Mutating a minibinder against a DUF1987 domain-containing protein

The target is a DUF1987 domain-containing protein from Bacteroidota: MENYSLEASPKTPEIKFDLKQGSLQIKGWSVPENALEFYIPLMDALDKYADIAKPTTKVNIELEYFNTSTSKSIMGVLKKLERIHNGGSEVTVNWHYDKDDEDMLQAMEDYKQVVNIPIQGIVIPDKN

The starting binder is: MSKKERFEAFIAIIIKTILDLILDIVNNGGLSDEEIARKIDDTKSLIQFHILRYRRREAKAAQ

Computed backbone of the complex, before any changes:
Amino acid sequence: MENYSLEASPKTPEIKFDLKQGSLQIKGWSVPENALEFYIPLMDALDKYADIAKPTTKVNIELEYFNTSTSKSIMGVLKKLERIHNGGSEVTVNWHYDKDDEDMLQAMEDYKQVVNIPIQGIVIPDKN
Amino acid sequence: MSKKERFEAFIAIIIKTILDLILDIVNNGGLSDEEIARKIDDTKSLIQFHILRYRRREAKAAQ
């Protein structure tokens, strides 16, 4: 069982998927030129994890920005997590957003209405 | 953006979403019935997502 991780770049997020712990983190900016190609390895890791899913699966999404093509990939991730949840793992998604980023909060709300897994908004603290 | 431009952008993304599904199925001829059903369900969810975002943007523009 092999974890999947990828370092952040200026156009792509950091990804840390620990399959033994059942934890997934996606953090940073997501504006890849080819979102399908960039996210395929994560989709494959999620498929492998689904066969051995832990009793709980904790997901942290900390995207500061994502483009329209990434929105499809995010839906793909959430749909795979939904199937993992339906298979018996308690999946929770923590969606982190800056308190003044209304678009990111609204994106979370729209995903939350469409997928049947717990998605919880977490305001990113700042020093104001 | 004008109302017409927002509607045209919405229609374009719905058409692209459906086209992506069709091309994915046609170009991957070895898919099982279960895999096809999952792709259709994913596409349904994505269409619902785009509809919700369009409705919210139009409600905000009407304020």

All structures and binding outcomes here are computed predictions, not measurements.

The first variant pairs Q48R with R56M on the binder's second helix and is predicted to diminish binding. In the starting design, Gln48 rests against target Val114, while Arg56 lies on target Gln106 and forms a salt bridge with Asp110. Methionine cannot keep that bridge, a plausible cost, but the variant has no reliable placement and neither mutation is isolated.

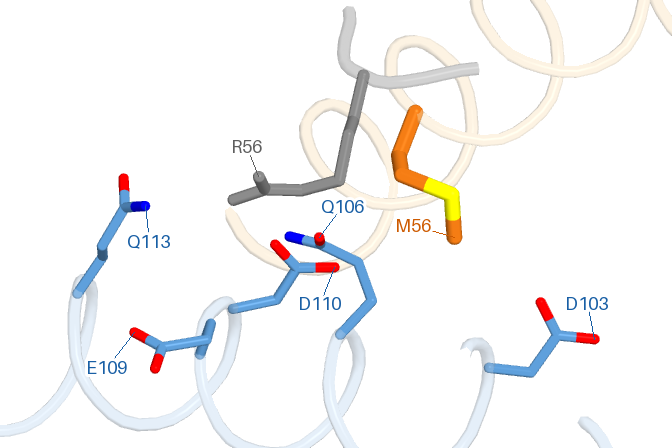
R56M near target Gln106 and Asp110, with the old side chain gray, the new one orange and target residues blue. Only one of the repeated predictions is pictured each time, with dashes for its possible hydrogen bonds; only those that persist from model to model count as bonds in the text.

Combining R38Y, F49Y and R53D on the same helix leaves predicted binding about the same. Tyr38 removes a positive charge beside target Arg83 and makes a backbone hydrogen bond with it. Tyr49 keeps the phenylalanine's contacts with target Met75, Asp110 and Tyr111 and adds Ser71. Asp53, however, turns a salt bridge with target Asp110 into a meeting of like charges. Gains and losses may cancel, and the starting design remains the current lead.

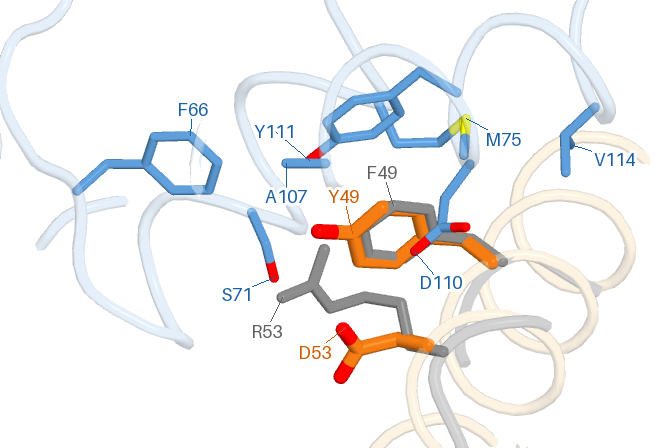
F49Y and R53D near target Ser71, Met75, Asp110 and Tyr111.

With Q48E and L52V, predicted binding diminishes sharply. Binder Gln48 and Leu52 ordinarily lie against target Val114 and Gln113, respectively. A charge beside valine and a shorter side chain less suited to a helix could both hurt, though the modelled complex is too uncertain to say.

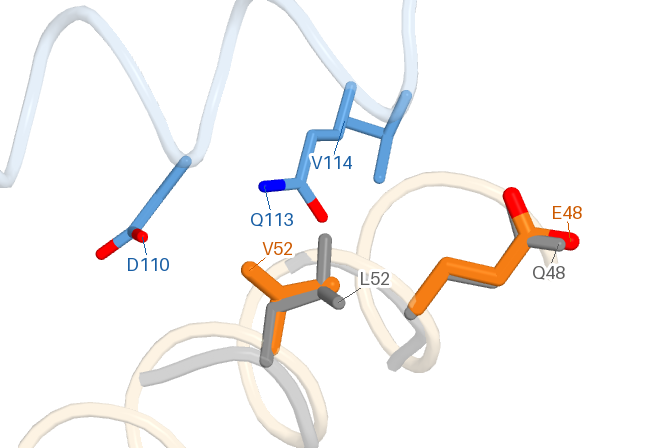
L52V and Q48E near target Gln113 and Val114.

R38Y together with L46N is predicted to diminish binding greatly, leaving no dependable docking. Since Tyr38 was tolerated in another combination, suspicion falls on Asn46: a small polar amide is probably a poor substitute for a leucine that covers target Lys72 and Met75.

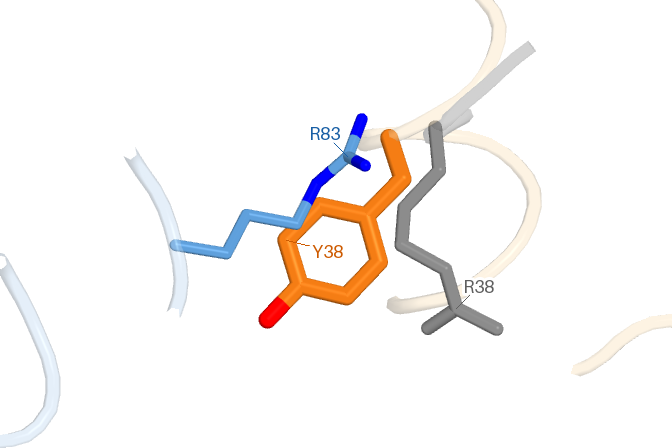
R38Y beside target Arg83.

A variant carrying A12S, R38I and S45D shows diminished predicted binding. Position 12, on the binder's first helix, has no lasting contact either way, and Ile38 only grazes target Arg83. Asp45 trades serine's hydrogen bond to target Lys79 for a salt bridge and reaches Val114, but sits near the target's Glu82. That repulsion, or the thinner packing at 38, may outweigh the bridge.

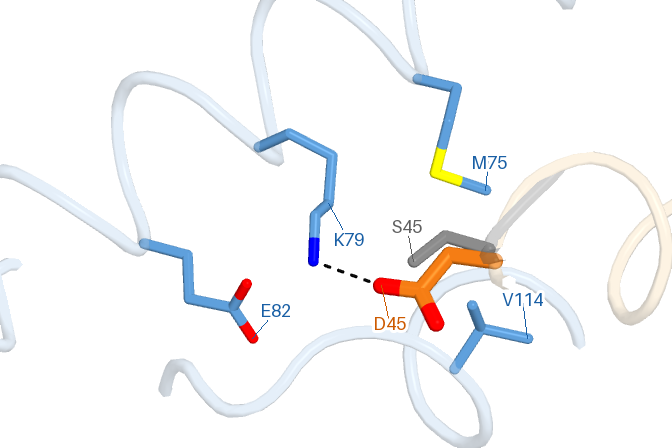
S45D among target Met75, Lys79, Glu82 and Val114.

Together, R38F, D42Y and R56E are predicted to boost binding, and this variant becomes the current lead. Phe38 removes the repulsion with target Arg83 and lies along Lys79 and Lys80, whose long aliphatic stems suit a ring. Binder position 42 gives up its salt bridge to Arg83, but the tyrosine spreads over target Lys72, Met75, Gly76 and Lys79 and hydrogen bonds to the Lys72 backbone. Glu56 loses the bridge to target Asp110 and puts a like charge there, so the added packing may be carrying an unhelpful mutation along.

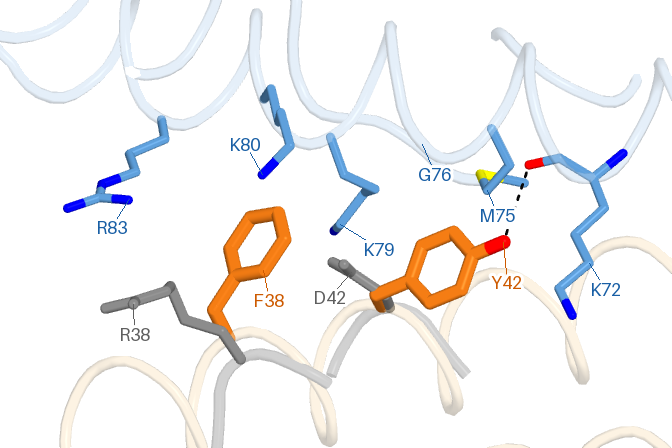
D42Y and R38F against target Lys72, Met75, Gly76, Lys79, Lys80 and Arg83.

Y42R alone greatly diminishes predicted binding. The variant cannot be placed with confidence, but the likely trouble is that a well-packed ring gives way to a positive charge between target Lys72 and Lys79.

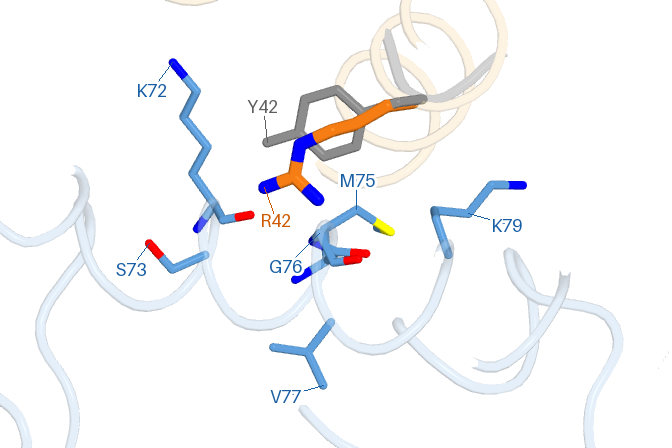
Y42R laid onto the current lead's pose, near target Lys72, Met75 and Lys79.

F38E is expected to diminish binding. The glutamate touches target Arg83 without forming a salt bridge, and the ring's contacts with Lys79 and Lys80 are gone. Although this patch is basic, covering its side chains seems worth more here than offering an opposite charge.

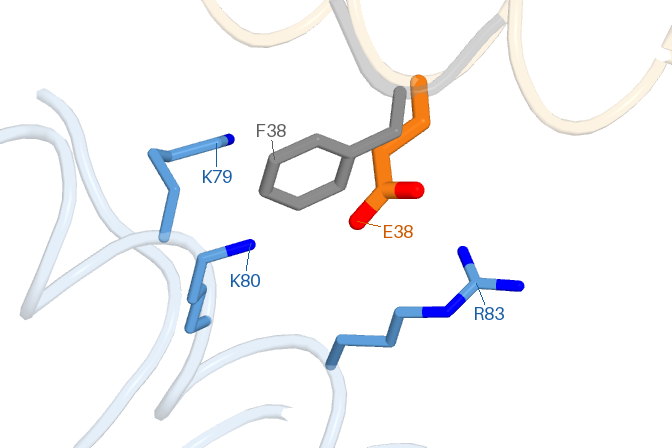
F38E near target Lys79, Lys80 and Arg83.

Introducing E34R, S45A and Q48V diminishes predicted binding steeply, and no trustworthy complex emerges. Binder Glu34 has no steady partner, whereas Ser45 touches target Met75 and hydrogen bonds to Lys79, and Gln48 meets target Val114. Alanine cannot make that hydrogen bond and valine has less reach than glutamine, so either could contribute.

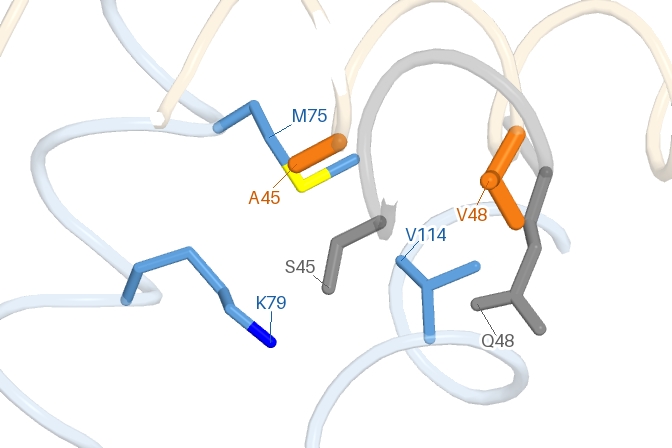
S45A and Q48V near target Met75, Lys79 and Val114.

The combination of E34P, D41S and F49Y is predicted to diminish binding severely. Ser41 cannot keep the aspartate's salt bridge to target Lys79, and Pro34 might disturb the start of the binder's second helix. These seem likelier causes than the previously tolerated Tyr49, though there is no convincing bound structure to check.

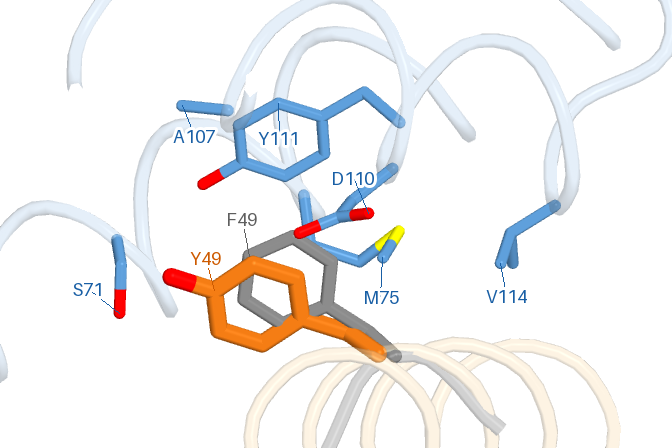
F49Y laid onto the current lead's pose, near target Met75, Asp110 and Tyr111.

For D41E with F49W, predicted binding is greatly diminished and the docking becomes uncertain. Both mutations keep the chemistry but add size. Tryptophan may not fit where Phe49 nestles among target Met75, Asp110 and Tyr111, and a longer acid at 41 may sit badly between target Lys79 and the like-charged Glu82.

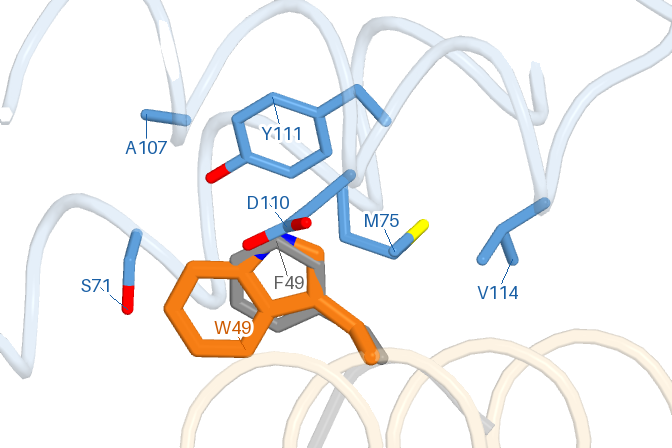
F49W among target Met75, Asp110 and Tyr111.

On the binder's first helix, D20L diminishes predicted binding. Asp20 forms a salt bridge with target Lys72, while leucine finds no steady contact, which suggests that the charge pair is useful.

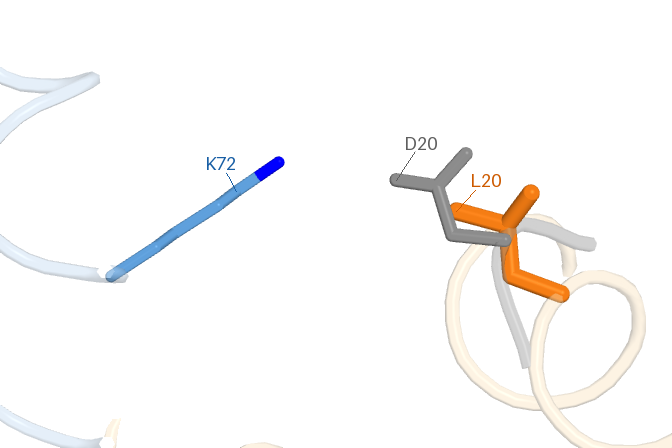
D20L beside target Lys72.

L46Y is predicted to boost binding and joins the current lead. Tyrosine preserves leucine's packing against target Lys72 and Met75, extends it to Ser71, and hydrogen bonds to both Ser71 and the Thr68 backbone. The site appears to suit a nonpolar body with a polar tip. Elsewhere, binder Phe38 gains packing against target Arg83, as does binder Arg53 against Asp110.

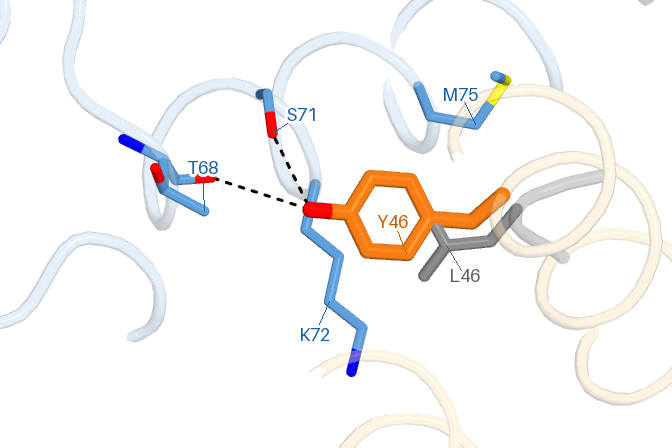
L46Y among target Thr68, Ser71, Lys72 and Met75.

Y42M makes little difference to predicted binding, so Tyr42 stays. Methionine still covers target Lys72, Met75 and Lys79, while losing the Gly76 contact and the hydrogen bond to the Lys72 backbone. Uncharged bulk therefore looks more important here than that bond.

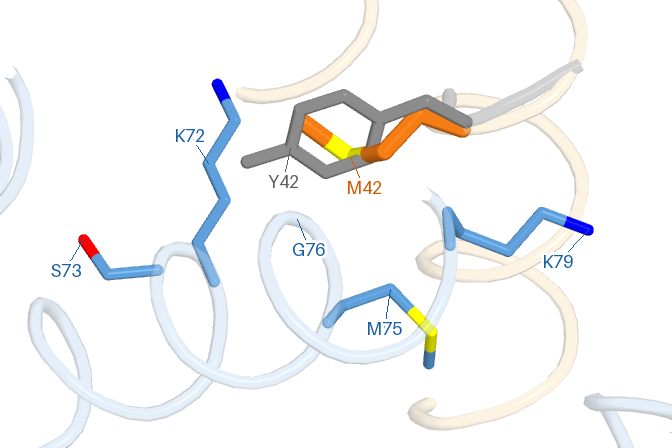
Y42M near target Lys72, Met75, Gly76 and Lys79.

Predicted binding is essentially unchanged by G29P, which is not kept. Neither residue engages the target steadily from this loop between the binder's helices.

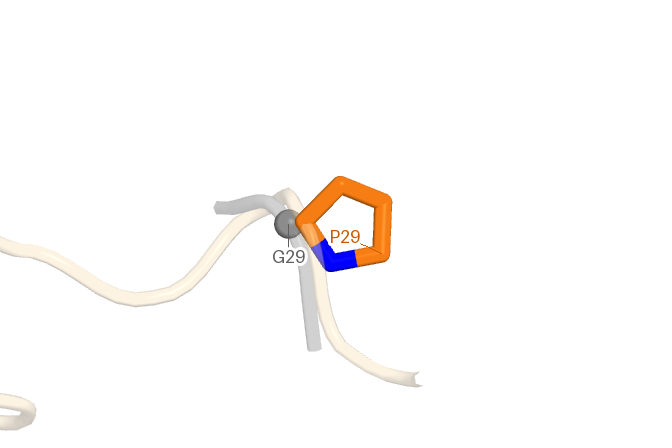
G29P in the binder's loop, with no target residue close enough to draw.

Pairing F49Y with E56R boosts predicted binding, and both mutations enter the current lead. Tyr49 adds target Ser71 to the ring's contacts with Met75, Asp110 and Tyr111. The restored Arg56 gives up glutamate's hydrogen bond to target Gln106 but still lies against it, and replaces repulsion from Asp110 with a salt bridge. That charge reversal is an appealing explanation, although the two contributions cannot be separated.

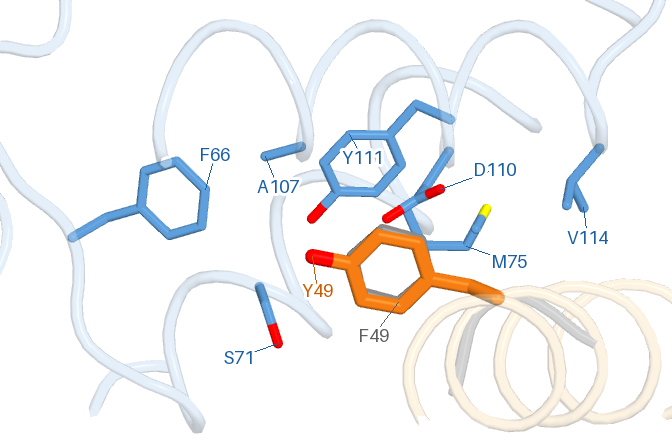
F49Y among target Ser71, Met75, Asp110 and Tyr111.

S45Y is predicted to diminish binding drastically and is discarded. Ser45 sits against target Met75 and Lys79, hydrogen bonding to the lysine. The variant has no reliable placement, but a ring probably needs more room than this spot offers.

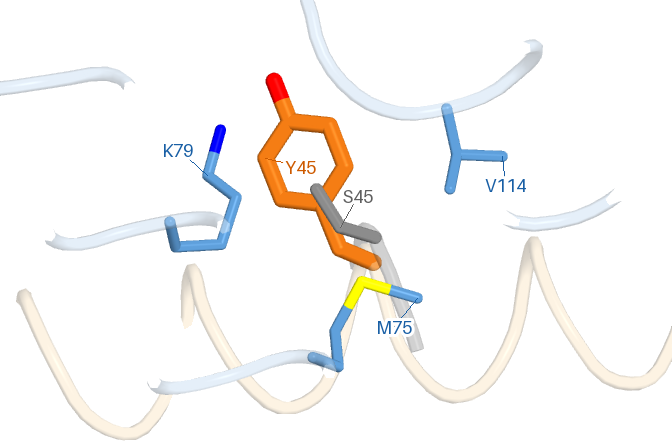
S45Y near target Met75, Lys79 and Val114.

The best design carries R38F, D42Y, L46Y and F49Y. Its interface is modelled with confidence, and it is predicted to bind far better than the start: MSKKERFEAFIAIIIKTILDLILDIVNNGGLSDEEIAFKIDYTKSYIQYHILRYRRREAKAAQ

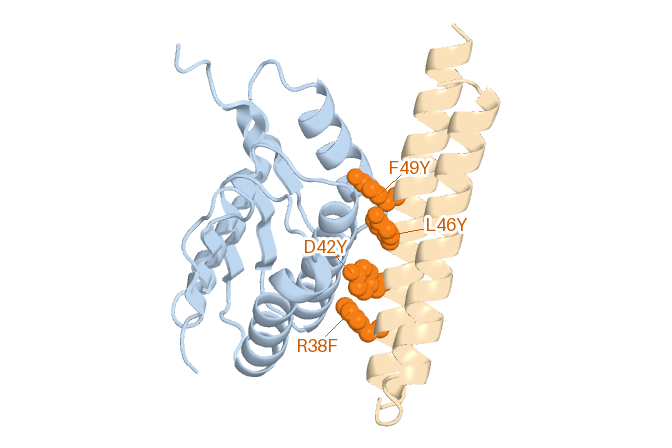
The final complex, with the target pale blue, the binder pale orange and the side chains that differ from the start as orange spheres.

The predictions favor a binder helix that lays large uncharged side chains over target Met75 and the neighboring lysines. That means phenylalanine at binder position 38, tyrosine or methionine at 42, tyrosine at 46 to reach target Thr68 and Ser71, and tyrosine or phenylalanine at 49 beside target Tyr111. Among these rings, they favor keeping the small, hydrogen-bonding Ser45. Around them, binder Asp20 and Asp41 pair with target Lys72 and Lys79, binder Arg53 and Arg56 pair with target Asp110, and binder Gln48 and Leu52 cover target Val114 and Gln113.

Single mutations argue against arginine at binder position 42, glutamate at 38, a bulky ring at 45 and loss of the acid at 20. Less certainly, because they come only in combinations, the predictions also disfavor asparagine at 46, tryptophan at 49 and the replacements tried at 41, 48 and 52.